Mutating a minibinder against a Formosa SGNH/GDSL hydrolase

The target was an SGNH/GDSL hydrolase family protein from Formosa.

Target sequence: MEFLLRQIPNAYQIKSNYLIENKDSIQTLLVGSSHVLYGINPDFLTDKALNYGNVSQTIDIDYDIVSQYITELQALSTVVLRWSYTTPFEQLKKGDERWRLKDYAIYTTVHTETKLKYHFEMFSVKLKYNIERLYNYYILKKEIEHTNTSGWSMHMDASKLVNLETLGERIAKKHTAITDNYYTENVNILERIVKMCNKHNINVLLVTMPAYHSYVNKLDTLQLRKTIDAGVNMQQQYENCRYFNLLNDKRFDKQDFIDVDHLNATGAEKFSKLIDSLLTQ

Starting binder sequence: MRYKFTPEEIEEAEQYLKFIRENIGNLSREELEYNLDRFDLYFLDGDDSPFYKDYHPILDFFRP

All structures and effects on binding described here were computed rather than measured.

1. The first step was Ser28Lys + Asn35Ser. Binder Ser28, in a loop, made a backbone hydrogen bond with target Ile144 and lay against Glu145, while binder Asn35 grazed target His155. In predicted binding, the pair was a step backward from the starting design. The variant could not be placed reliably on the target, so neither mutation could be singled out.

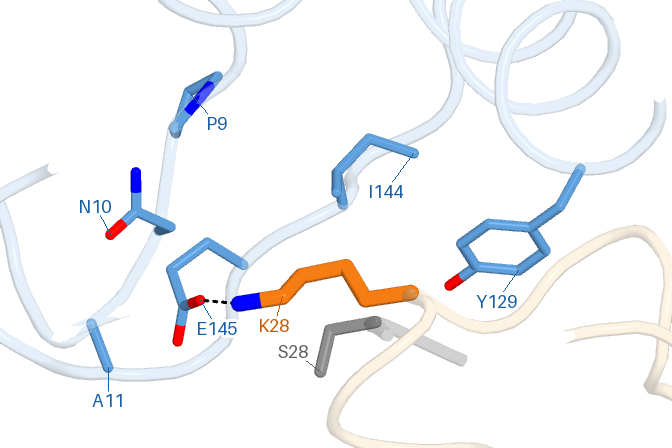
Ser28Lys is shown with the old side chain gray, the new one orange, and target residues, including Ile144 and Glu145, blue. Only one of the repeated predictions is pictured each time, with dashes for its possible hydrogen bonds; a bond that most other predictions lack is treated as absent in the text.

2. Next came Ile24Tyr + Ser28Arg + Tyr42Gln. Binder Ile24 brushed target Glu132, and Ser28 paired with the target backbone. Tyr42, on binder helix 2, nestled among target Val162, Leu167, Ile171 and Asp259. These mutations lowered predicted affinity and left the binding mode uncertain. Removing an aromatic ring from a largely nonpolar patch was a plausible cause, though not an isolated one.

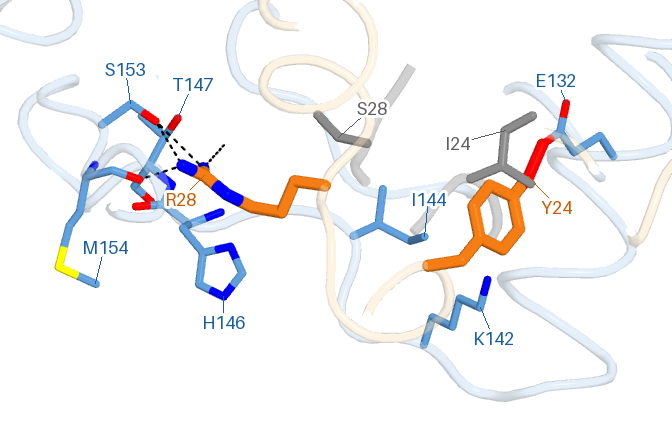
Ser28Arg and Ile24Tyr are shown with target residues including Glu132, Lys142 and Ile144.

3. Tyr3Met replaced a binder loop residue that rested against target Arg170. No appreciable effect on affinity was expected, and the starting design remained the running best. Met3 made no lasting contact, and binder Glu12 and Phe19 lost contacts too, suggesting that these interactions contributed little.

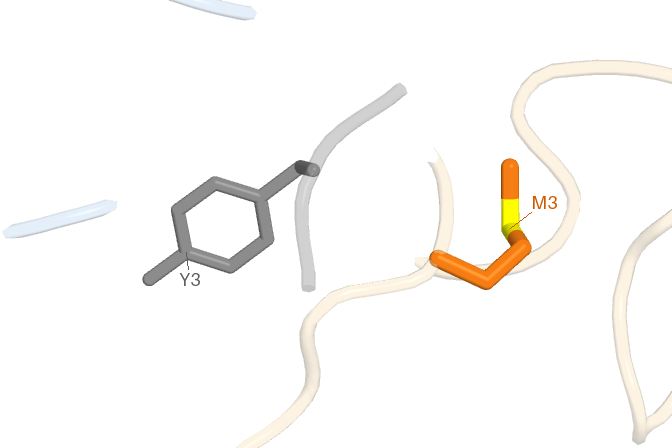
Tyr3Met is shown with the old binder laid onto the new pose.

4. Tyr3Phe + Glu9His + Arg29Asn altered binder residues touching target Arg170, Thr166 and Tyr129, respectively. Arg29 also formed salt bridges with target Asp103 and Glu121, though it sat near the positive Lys102 and Arg133. Adding these mutations was predicted to make binding weaker. No dependable complex emerged, so contacts could not explain the loss.

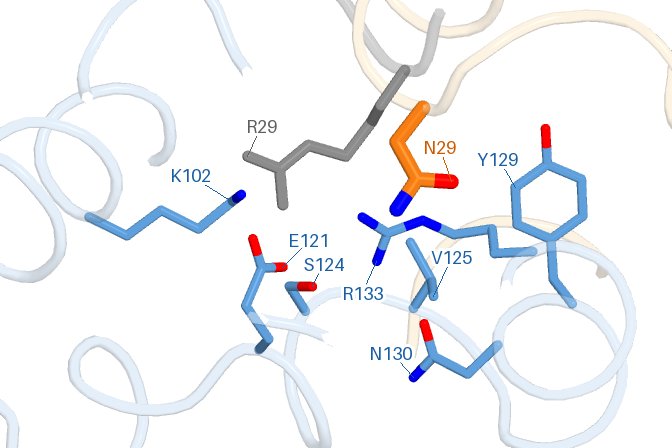
Arg29Asn is shown with target residues including Lys102, Glu121, Tyr129 and Arg133.

5. Glu30Gln changed a residue on binder helix 2 that lay against target Tyr12, close to the acidic Asp103 and Glu145. The variant gained greatly in predicted affinity and became the running best. Gln30 kept the contact with target Tyr12, reached Asn10 and hydrogen-bonded to Asp103. Glutamine has nearly the shape of glutamate but is neutral and can donate hydrogen bonds, so it probably turned a repulsion into an attraction.

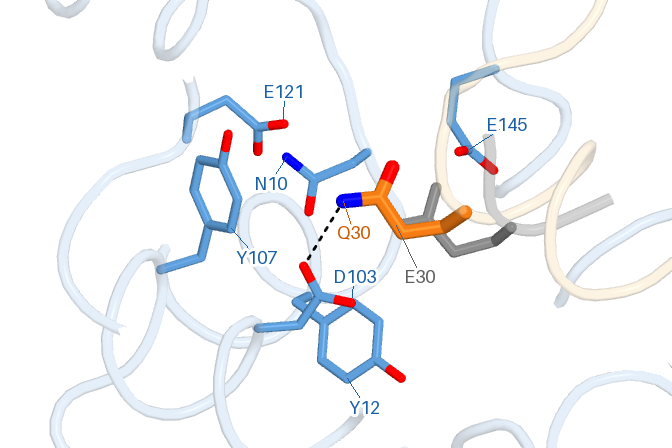
Glu30Gln is shown with target residues including Asn10, Tyr12, Asp103 and Glu145.

6. Ile24Lys + Phe62Asp followed. Binder Ile24 now skimmed target Tyr129, while Phe62, on binder helix 3, pressed against target Val125 and Tyr129 and shared a backbone hydrogen bond with Lys126. In modelled binding, the pair fell far behind the running best. The variant had no well-defined placement, perhaps because charged side chains suited this nonpolar contact poorly.

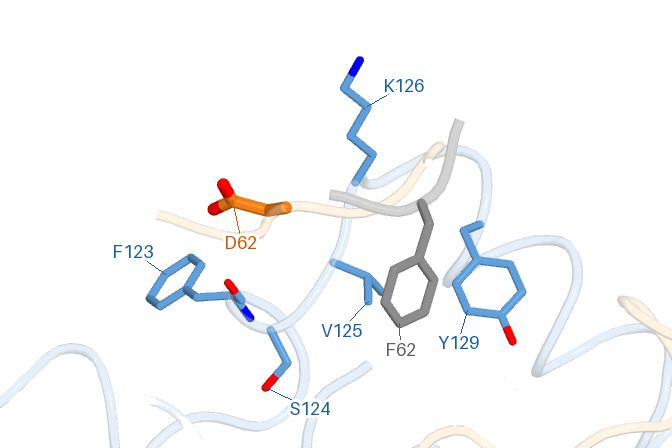
Phe62Asp is shown near target Val125, Lys126 and Tyr129, with the variant laid onto the earlier design's pose.

7. Arg29Trp + Glu31Trp + Tyr42Lys all fell on binder helix 2. Arg29 bridged to target Asp103 and Glu121, Glu31 hydrogen-bonded to target His146, and Tyr42 covered target Leu167 and Ile171. Together the mutations sharply lowered computed affinity, and no reliable complex was found. The bulky tryptophans may have crowded the interface, or lysine may have been a poor substitute for the tyrosine ring.

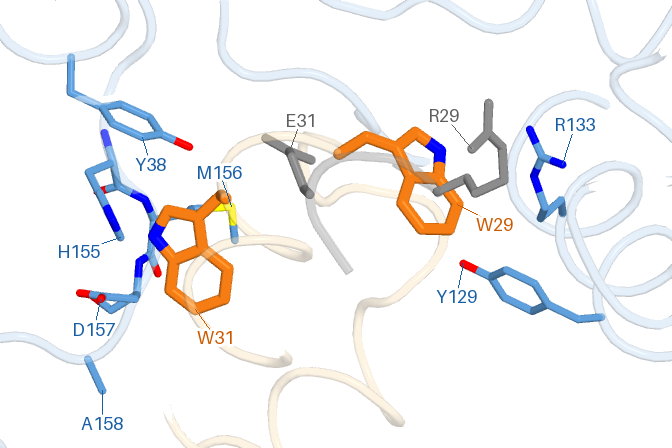
Arg29Trp and Glu31Trp are shown near target Tyr38, Tyr129 and His155, with the variant laid onto the earlier design's pose.

8. The next step was Glu31Asp + Pro57Gly. Binder Glu31 bonded to target His146 but lay against the like-charged Glu145, while Pro57, on binder helix 3, had no regular partner on the target. The predicted effect on affinity was beneficial, and both mutations were carried forward. Asp31 hydrogen-bonded to target Tyr38 instead, and Gly57 stayed out of contact. The shorter acid may have fitted better, although glycine could also have helped by letting helix 3 adjust.

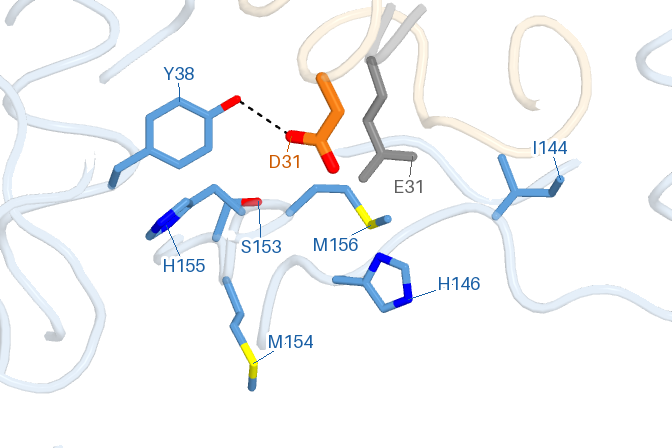
Glu31Asp is shown with target residues including Tyr38, His146 and His155.

9. Asp54Leu + Ile58Gly changed two residues on binder helix 3, neither in sustained contact with the target. Adding them was expected to make binding much weaker. The new residues did not engage the target either, so direct contacts gave no explanation. A second glycine beside binder Gly57 might have loosened the helix, since glycine favors helices poorly and offers no side chain for packing.

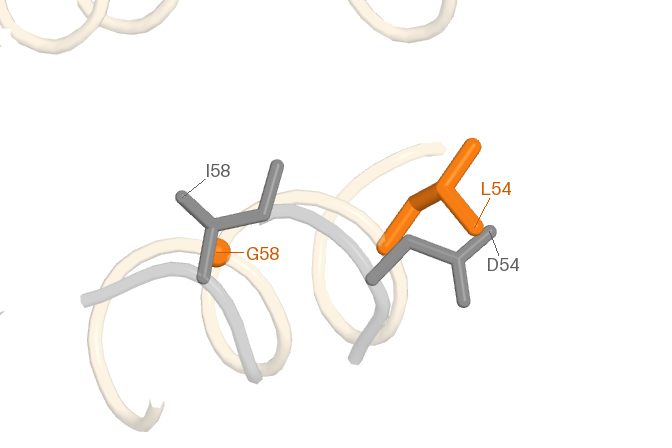
Asp54Leu and Ile58Gly are shown on the binder.

10. Phe62Asp was then tried alone, replacing a ring that now lay against target Trp99 and Tyr129. The variant suffered a large loss of predicted affinity. Asp62 only grazed target Lys117, and binder Leu32 also lost its contact with target Tyr129. The ring therefore seemed to be a hydrophobic anchor, and its removal may have been enough to explain step 6.

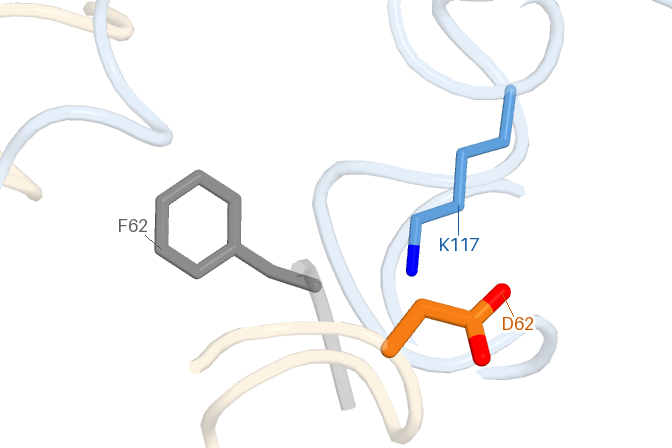
Phe62Asp is shown with target Lys117, the old binder laid onto the new pose.

11. Arg29Gln + Tyr34Phe + Asn35Gln returned to binder helix 2. Arg29 still sat among target charges of both signs. Tyr34 touched target Tyr38, Ile258 and His262 and hydrogen-bonded to Asp259, while binder Asn35 scarcely reached target Ala158. In predicted binding, the combination improved on the running best and replaced it. Gln29 hydrogen-bonded to target Lys102, which the arginine had probably repelled. Phe34 settled among target Ser34, Tyr38, Val55, Met156 and His262, and the binder's longer Gln35 hydrogen-bonded to target His155 and Ser159. Charge relief, nonpolar packing and added reach could each have contributed.

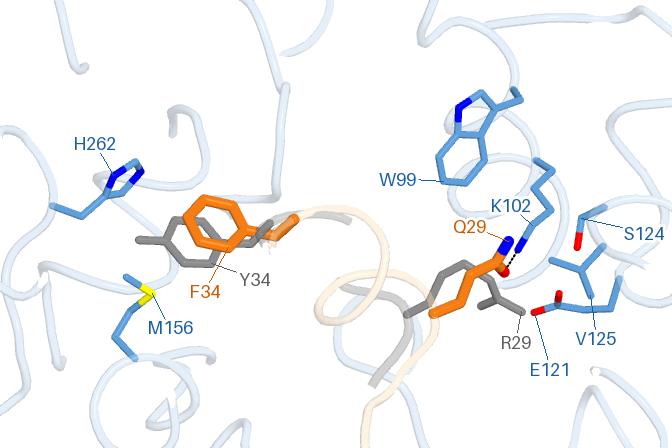
Tyr34Phe and Arg29Gln are shown with target residues including Lys102, Met156 and His262.

12. Gln29Ser + Asp40Ser + Phe61Tyr came next. In the binder, Gln29 bonded to target Lys102, Asp40 brushed target Lys174, and Phe61 rested on target Lys128, Tyr129 and Glu132. The computed effect on affinity was strongly detrimental. Ser29 lost the hydrogen bond, Ser40 remained peripheral, and Tyr61 exchanged packing against target Glu132 for a hydrogen bond to it. Serine may have been too short at position 29, but the three effects could not be separated.

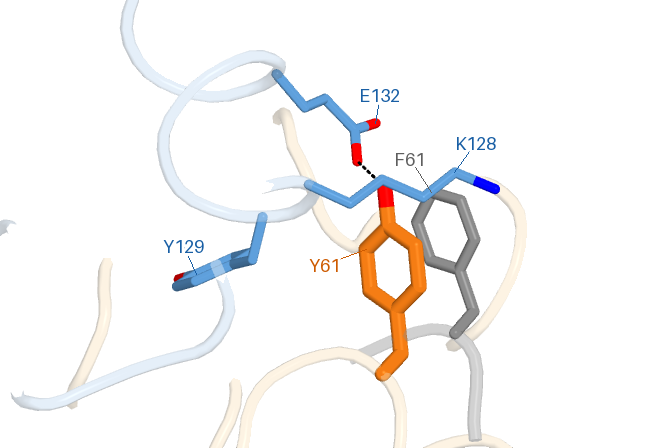
Phe61Tyr is shown with target Lys128, Tyr129 and Glu132.

13. Asp45Tyr replaced a binder loop residue that formed a salt bridge with target Arg170. Adding it was predicted to weaken binding. Tyr45 still lay against the arginine and hydrogen-bonded to it, but a neutral partner apparently did not make up for the lost charge pair.

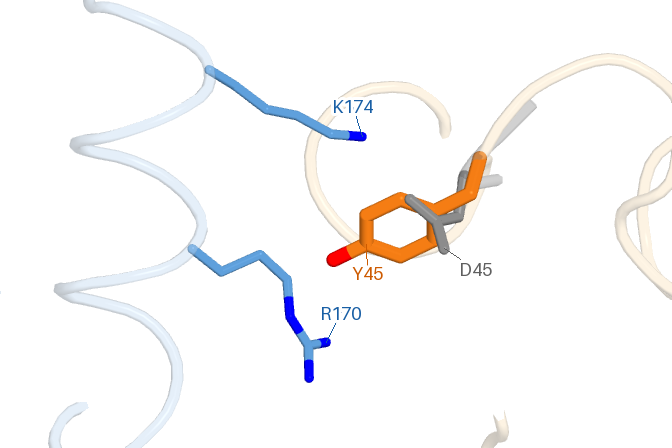
Asp45Tyr is shown with target Arg170 and Lys174.

14. Phe5Trp enlarged a binder loop residue that leaned on target Arg170. The variant lost predicted affinity. Trp5 made only glancing contact with the arginine, and binder Tyr3, Glu9 and Glu12 lost interactions, suggesting that the larger ring displaced this end of the binder.

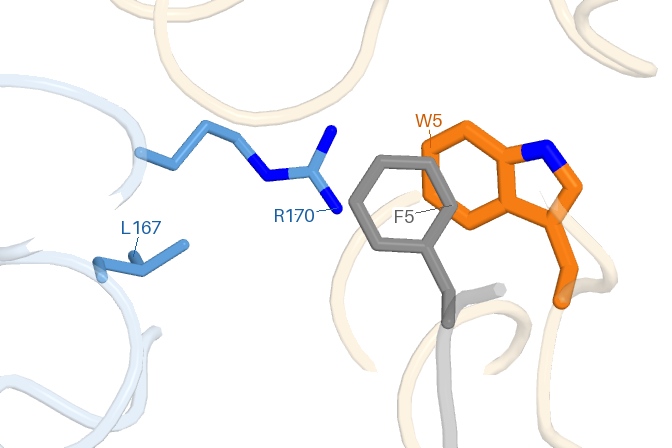
Phe5Trp is shown with target Leu167 and Arg170.

The best design overall came from step 11 and carried Arg29Gln + Glu30Gln + Glu31Asp + Tyr34Phe + Asn35Gln + Pro57Gly. It was predicted to bind far better than the starting design, with a confidently modelled interface.

Final binder sequence: MRYKFTPEEIEEAEQYLKFIRENIGNLSQQDLEFQLDRFDLYFLDGDDSPFYKDYHGILDFFRP

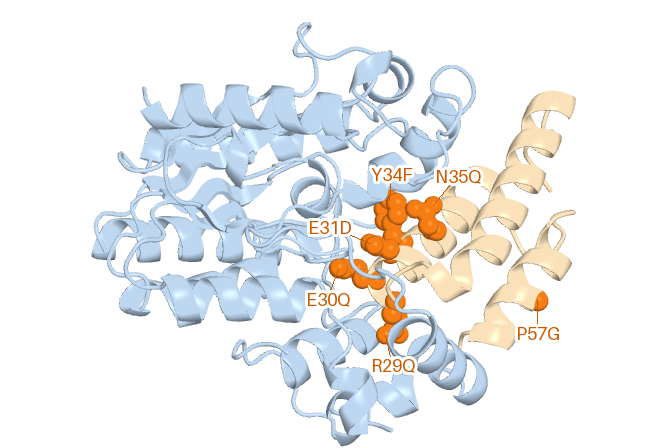
The final complex is shown with the target pale blue, the binder pale orange, and side chains that differ from the start as orange spheres.

The predictions favored a binder whose helix 2 met the target's charged surface with neutral amides. The clearest case was glutamine at position 30, beside target Asp103. Glutamines at 29 and 35, phenylalanine at 34 and aspartate at 31 were also favored, though only in combinations. Single mutations supported a nonpolar ring at binder position 62, against target Tyr129, and both an acid at 45 and phenylalanine rather than tryptophan at 5, beside target Arg170. Binder Ser28, Tyr42 and Phe61 appeared worth keeping, but were never changed alone. The predictions disfavored an acid at 30 or 62 and, less certainly, tryptophans at 29 and 31 or a further glycine in helix 3.